Scientist: The surface this minibinder covers is a helical face and its neighbouring loops on the SAM domain of mouse Ephrin type-A receptor 8.

The target sequence is NGDLTVGDWLDSIRMGRYRDHFAAGGYSSLGMVLRMNAQDVRALGITLMGHQKKILGSIQTMRAQ

The 87-residue starting binder is SEKLTAEEVKEEFAAFYDSAAKALALKKAGKAPLIAEYDLMVFEKLKTKEGIAKFRKEQLAALRKEGVPDGEKILDEFIARIEKLLA

Predicted starting complex, target first:
């Protein structure tokens, strides 16, 4: 859905704590999020392995939709 | 909840073993989705003592920032298991 915000998406995967990290990185739409790789996630200051994997896993799932 | 629990961290670290094996199989089959590439990148970093030390430093700092109960113990148990697998 084109109306889902980055913040709403993060809440859906229990990563809402990273709303400000994504905003600071300029990721203002899911379209931008869908193009991220692991290096992009780390550049936001998201370093916990499990959190990186949750975020990247969700991106992978959304790409398949 | 927003608060990170020790149980969540344990589960995430424990799942790495299964996902790394799957990632290798997918790469061998010419399929390298985003998660598979991530797991292989982490696995390669953990093949050396230097990589393990850097990983430990980064993860411990993050666990402490998040206030994860028993974070250092959980992390060191994961690292010990990795070291045995790579020995």
């Amino acid at each position: 859905n084109g109306d889902l915000t980055v913040g709403d998406w993060l809440d859906s995967i229990r990563m809402g704590r990273y709303r400000d990290h994504f905003a600071a990185g300029g990721y203002s739409s899911l379209g931008m999020v869908l193009r991220m790789n692991a290096q992009d996630v780390r550049a936001l200051g998201i370093t916990l392995m499990g959190h990186q994997k949750k975020i990247l896993g969700s991106i992978q799932t959304m790409r398949a939709q | 909840s927003e608060k990170l629990t020790a149980e969540e961290v344990k589960e995430e670290f424990a799942a790495f073993y299964d996902s790394a094996a799957k990632a290798l199989a997918l790469k061998k089959a010419g399929k390298a989705p985003l998660i598979a590439e991530y797991d292989l990148m982490v696995f390669e970093k953990l093949k050396t003592k230097e990589g393990i030390a850097k990983f430990r430093k980064e993860q411990l700092a993050a666990l402490r920032k998040e206030g994860v109960p028993d974070g250092e113990k959980i992390l060191d148990e994961f690292i010990a298991r990795i070291e045995k697998l790579l020995a």

Colleague: That surface has a hydrophobic patch at target L48 and M49, bordered by the positive charges of R17, R42, K53 and K54. Three binder helices lie against it. Every structure and binding effect here comes from computation, with nothing measured.

Scientist: Is Y to L at position 38, with F to I at 78, something I'd regret ordering?

Colleague: Probably; predicted binding gets worse. Binder Y38, in helix 2, rests against target M49, Q52, K53 and L56 and hydrogen-bonds to Q52, while binder F78 only grazes M49. Leucine offers less surface and no hydroxyl, which may matter, but the mutant cannot be placed reliably.

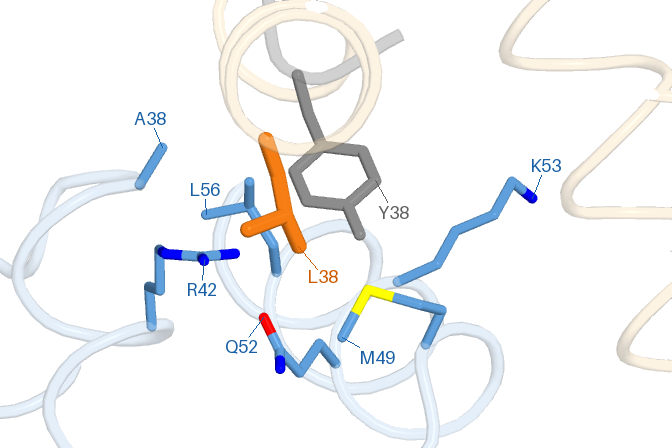
Y to L at position 38, with the old side chain gray, the new one orange, and target residues including M49, Q52 and K53 blue. Dashes in these pictures mark polar contacts in a single prediction; the text follows the consensus of the predictions, so the two can differ.

Scientist: Which way does binding move with L to S at position 34 and Y to E at 38?

Colleague: Downward, in the prediction. The binder's loop residue L34 touches target N37, L56 and I59, whereas serine finds no lasting partner. Binder E38 keeps target K53 and L56 but gives up M49 and Q52. Either mutation could be responsible.

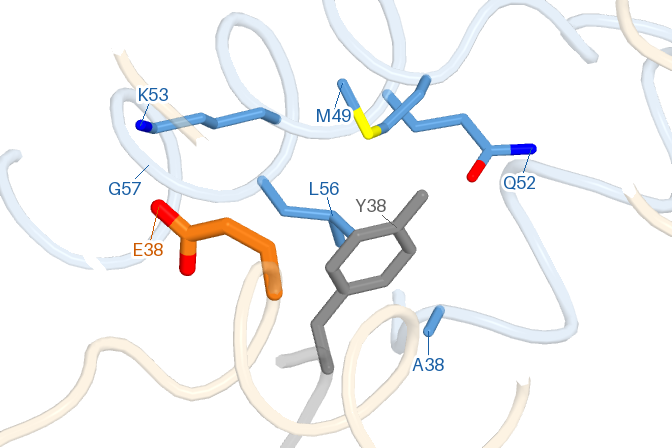
Y to E at position 38, beside target M49, Q52, K53 and L56.

Scientist: Is E to W at position 8, with Q to F at 59, likely to strengthen binding?

Colleague: No, it is predicted to weaken it greatly, leaving no dependable pose. Binder E8 has no regular contact, but Q59, in helix 3, hydrogen-bonds to the backbone of target T47 and M49. A phenylalanine side chain cannot do that, making it the likelier cause.

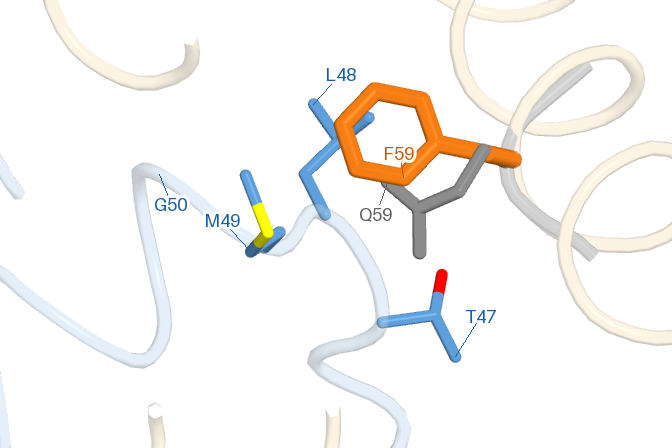
Q to F at position 59, overlaid on the earlier pose near target T47, L48 and M49.

Scientist: Would I regret ordering L to I at position 4, A to Y at 62 and L to M at 63?

Colleague: Probably; computed binding is far worse. Binder L4 touches target H51, and binder A62 and L63 sit against target L48. Tyrosine may be too bulky for alanine's place, though the mutant's placement is too uncertain to tell.

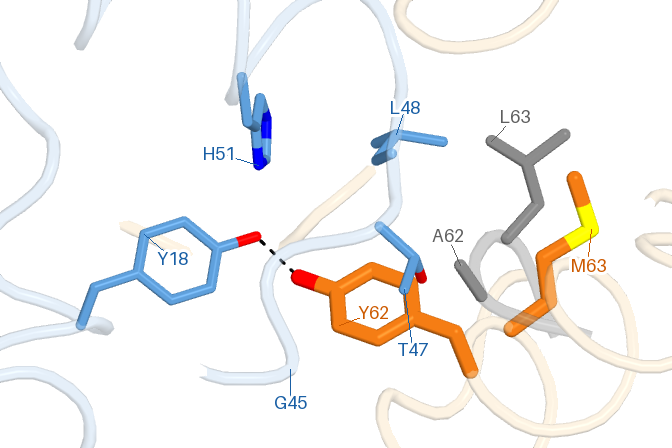
A to Y at position 62 and L to M at 63, near target T47, L48 and H51.

Scientist: What is the direction for L to S at position 34 with Y to D at 38?

Colleague: Downward: predicted binding deteriorates, and no clear pose emerges. Both original side chains lean on target L56, and two short polar replacements plausibly cover that area poorly.

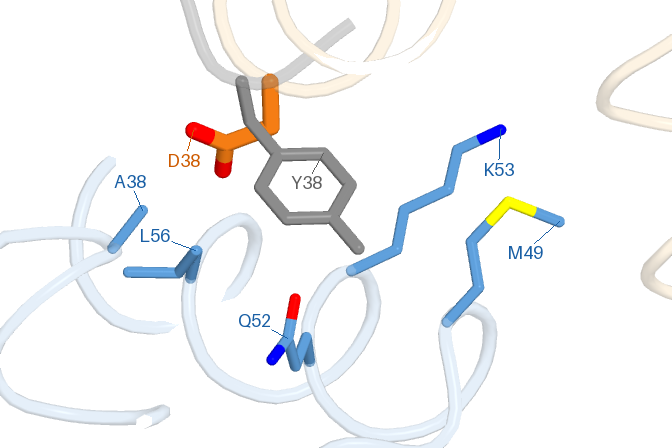
Y to D at position 38, facing target M49, Q52, K53 and L56.

Scientist: Should F to M at position 13, L to R at 34 and Q to L at 59 strengthen binding?

Colleague: No, it is expected to be much weaker, with no trustworthy pose. Binder F13 normally contacts target M49. Leucine cannot reproduce binder Q59's hydrogen bonds, and arginine brings positive charge toward a positive surface, so several causes are possible.

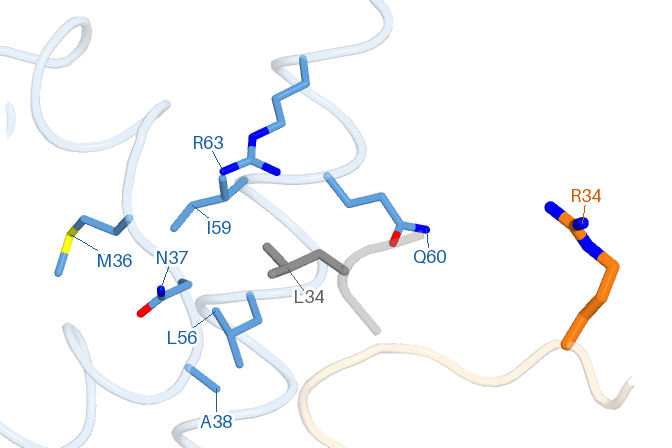
L to R at position 34, overlaid on the earlier pose near target N37, L56, I59 and Q60.

Scientist: Would I regret A to S at position 15 with F to M at 55?

Colleague: No, predicted binding improves, and this becomes the best design so far. Binder position 15 still grazes target K53, and position 55 still meets target M49. Elsewhere, binder E12 gains a salt bridge to target K54 and binder F16 reaches K53, while binder L34 loses its packing. Flexible methionine may let the helices settle differently, but its effect isn't isolated.

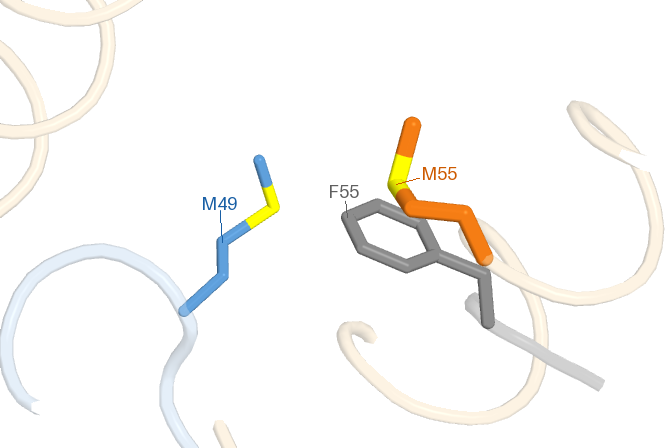
F to M at position 55, next to target M49.

Scientist: Where does binding go with L to Y at position 4 and D to E at 39?

Colleague: Down, by the prediction. Binder Y4 keeps target H51 and adds L48, and binder E39 preserves the salt bridge to target K53. However, binder E12 loses its hydrogen bond to H51, which may outweigh the added packing.

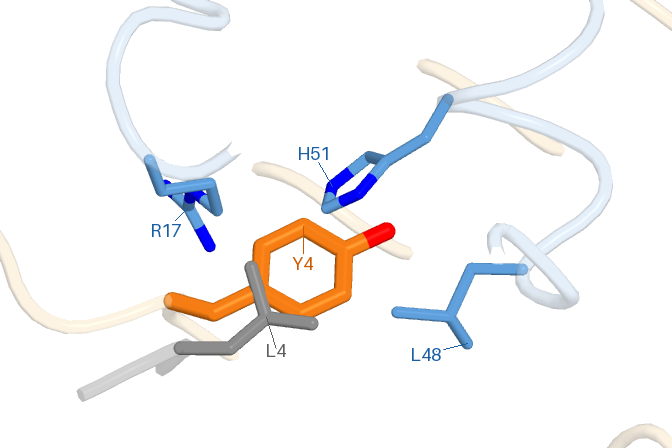
L to Y at position 4, among target R17, L48 and H51.

Scientist: Is E to A at position 37, with A to L at 62, likely to help?

Colleague: No, modelled binding falls sharply, and the pose is unresolved. Binder E37 only brushes target Q60, while binder A62 lies against target L48. Crowding by a larger residue at 62 is again a reasonable guess.

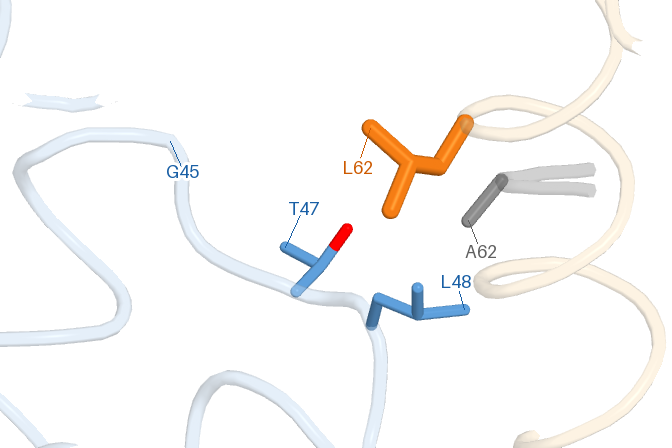
A to L at position 62, by target G45, T47 and L48.

Scientist: Would F to V at position 16, with K to M at 45, be an order I'd regret?

Colleague: No, computed binding improves, and both mutations carry forward. Binder V16 keeps target M49 but lets go of K53. Binder K45 has no stable partner, whereas M45 reaches target M49, as does binder V42. Enclosing that methionine may compensate for two lost links, binder Y38's hydrogen bond to target Q52 and binder D39's salt bridge to target K53.

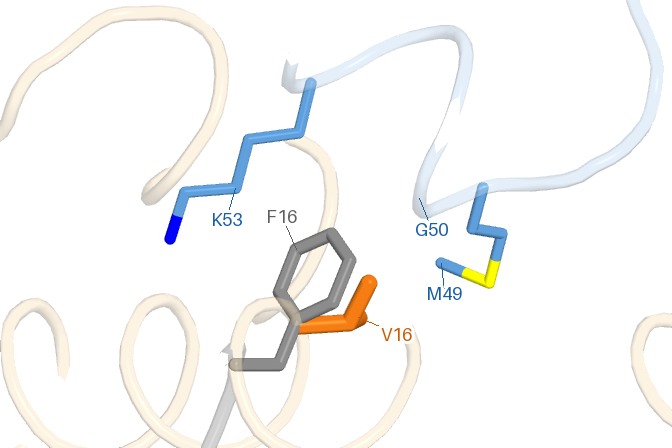
F to V at position 16, opposite target M49, G50 and K53.

Scientist: For E to Q at position 12 and E to D at 37, which way does binding change?

Colleague: Neither way appreciably, as predicted, so the best design so far stays. Binder Q12 touches target G50 in place of bonding to H51 and K54, while binder D37 gains a hydrogen bond to the backbone of target A38. These may cancel.

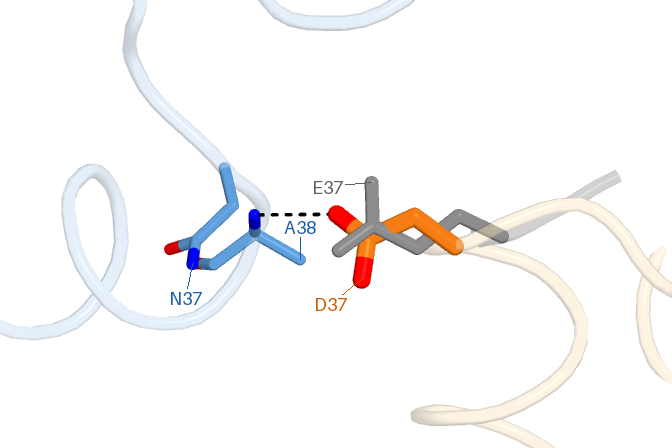
E to D at position 37, beside target N37 and A38.

Scientist: Is S to R at position 19, with Y to D at 38, likely to strengthen binding?

Colleague: No, the prediction is far weaker, without a settled pose. Binder S19 hydrogen-bonds to target K53, which arginine might repel. Aspartate also seems too short to replace binder Y38's hydrogen bond to the backbone of target M49.

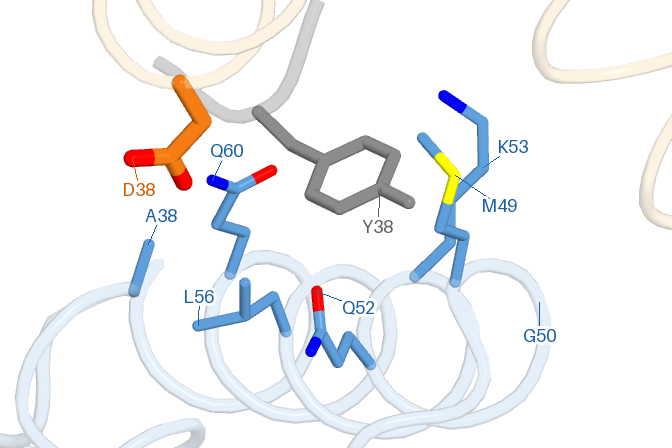
Y to D at position 38, near target M49, Q52, K53 and L56.

Scientist: Would I regret V to A at position 16 and L to R at 63?

Colleague: Probably; predicted binding gets much worse. Binder position 16 loses target M49, and the arginine only skims target L48, where leucine fits closely. Both mutations appear to uncover the hydrophobic patch.

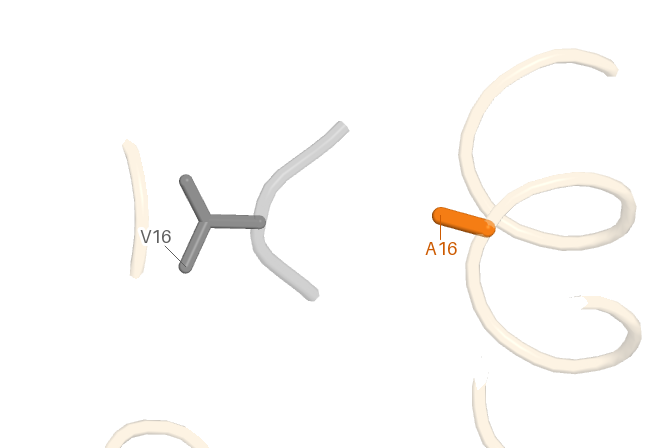
V to A at position 16, with the old binder overlaid on the new pose and no target residue near enough to draw.

Scientist: What direction do you expect for S to E at position 1 with E to D at 37?

Colleague: Essentially no change is predicted, and neither is kept. Binder position 1 has no consistent contact either way. Binder D37 again bonds to the backbone of target A38, perhaps offset by binder E12 losing its bond to target H51.

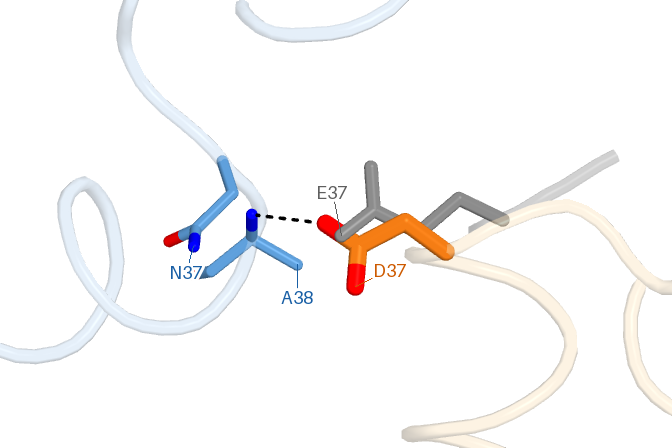
E to D at position 37, with target N37 and A38.

Scientist: Might S to G at position 19, E to F at 58 and Q to H at 59 strengthen binding?

Colleague: No, it is computed to be far weaker, with the placement in doubt. The mutations remove the hydroxyl that bonds to target K53, the charge that pairs with target R42, and the amide that holds the target backbone. Any of those losses could contribute.

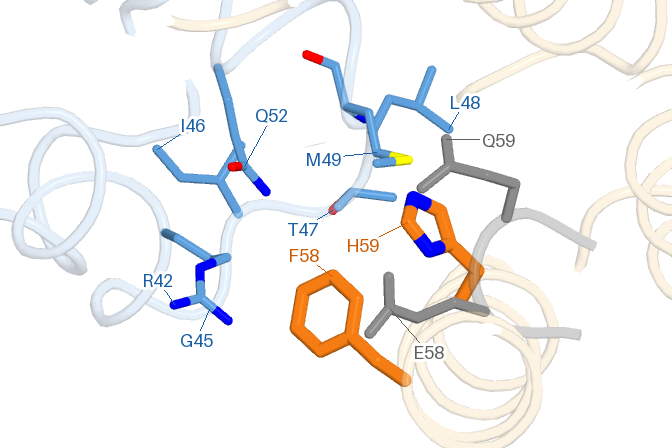
Q to H at position 59 and E to F at 58, near target R42, T47 and M49.

Scientist: Would I regret ordering S to A at position 15, V to L at 16 and Y to E at 38?

Colleague: No, predicted binding improves, making this the best design so far. Binder position 15 gives up hydrogen bonding to target K53, but binder L16 extends from target M49 to G50 and K53. Binder E38 lies along target K53, L56 and G57, and binder E37 gains target A38 and L56. Glutamate at 38 also appears in an earlier, poorer mutant, so its value may depend on its neighbours.

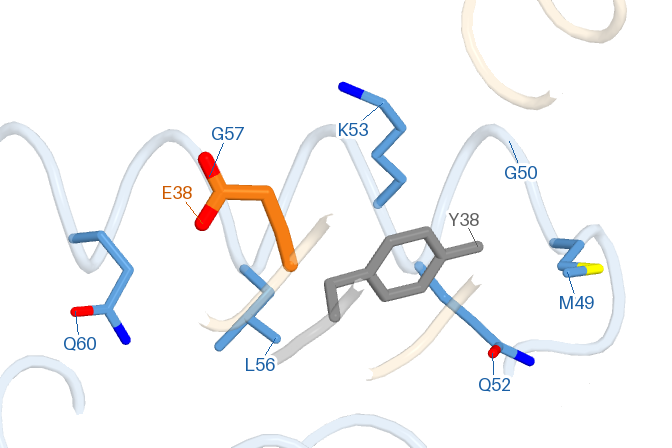
Y to E at position 38, alongside target K53, L56 and G57.

Scientist: Which way for L to F at position 16, D to Q at 39 and L to M at 63?

Colleague: Steeply downward, in the prediction. The binder shifts: F16 misses target G50, M63 scarcely reaches target L48, and E37 loses hydrogen bonds to target A38 and Q60. Binder position 39 remains marginal. Earlier designs accommodate F16, so I wouldn't blame the ring alone.

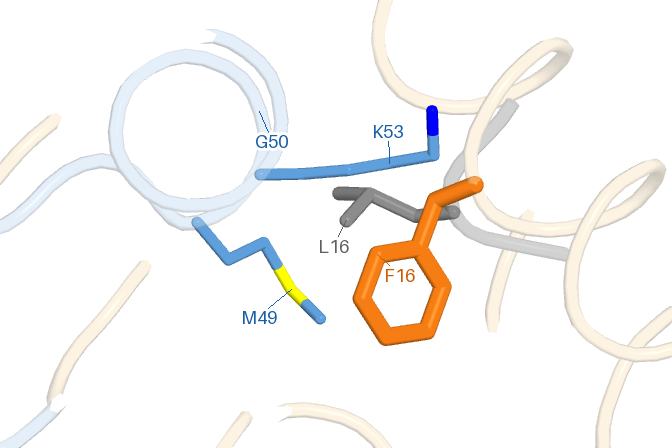
L to F at position 16, facing target M49, G50 and K53.

Scientist: Are E to M at position 12, L to T at 16 and M to R at 45 likely to strengthen binding?

Colleague: No, they are predicted to be about neutral and aren't kept. Binder M12 trades polar bonds for packing against target L48, G50 and H51. That may balance the looser fit of binder T16 and the loss of target R42 by binder R45, which still touches target M49.

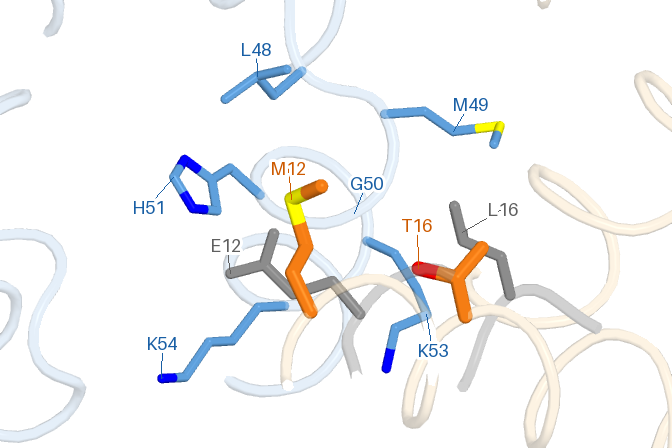
E to M at position 12 and L to T at 16, near target L48, M49, G50 and H51.

Scientist: Is V to E at position 42, with A to V at 62, something I'd regret?

Colleague: Probably; expected binding is far worse, with no convincing pose. Binder V42 contacts target M49 and K53, so glutamate could bury a charge beside the methionine. Valine at 62 might also crowd target L48.

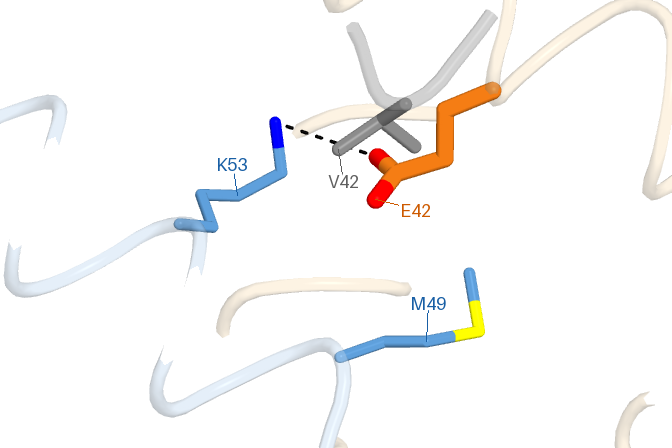
V to E at position 42, beside target M49 and K53.

Scientist: Which design comes out best overall?

Colleague: The one carrying L16, E38, M45 and M55, with position 15 back at alanine. It is predicted to bind far better than the start, with a confidently modelled interface.

Its sequence is SEKLTAEEVKEEFAALYDSAAKALALKKAGKAPLIAEEDLMVFEMLKTKEGIAKMRKEQLAALRKEGVPDGEKILDEFIARIEKLLA

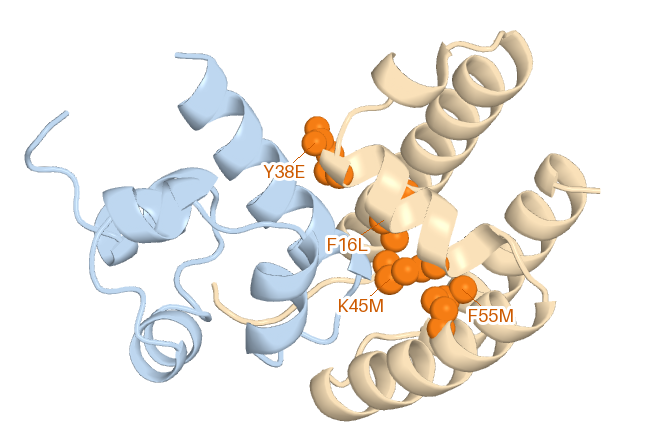
The whole final complex, with the target pale blue, the binder pale orange and side chains that differ from the start as orange spheres.

Scientist: So what does this target want from a binder?

Colleague: The predictions favor hydrophobic cover for target M49 from binder L16, V42, M45 and L46, and for target L48 from a small A62 and a leucine at 63. Binder Q59 supplies an amide for the target backbone, and binder M41 spans target A38 to L56. Around that core, the binder's acidic E12, E37 and E66 pair with target K54, R63 and R17 respectively, while binder S19 and E38 meet target K53.

They disfavor replacing binder Q59 or L63, enlarging A62, charging position 42 or putting aspartate at 38. Every mutant combines mutations, so each of these preferences remains an inference.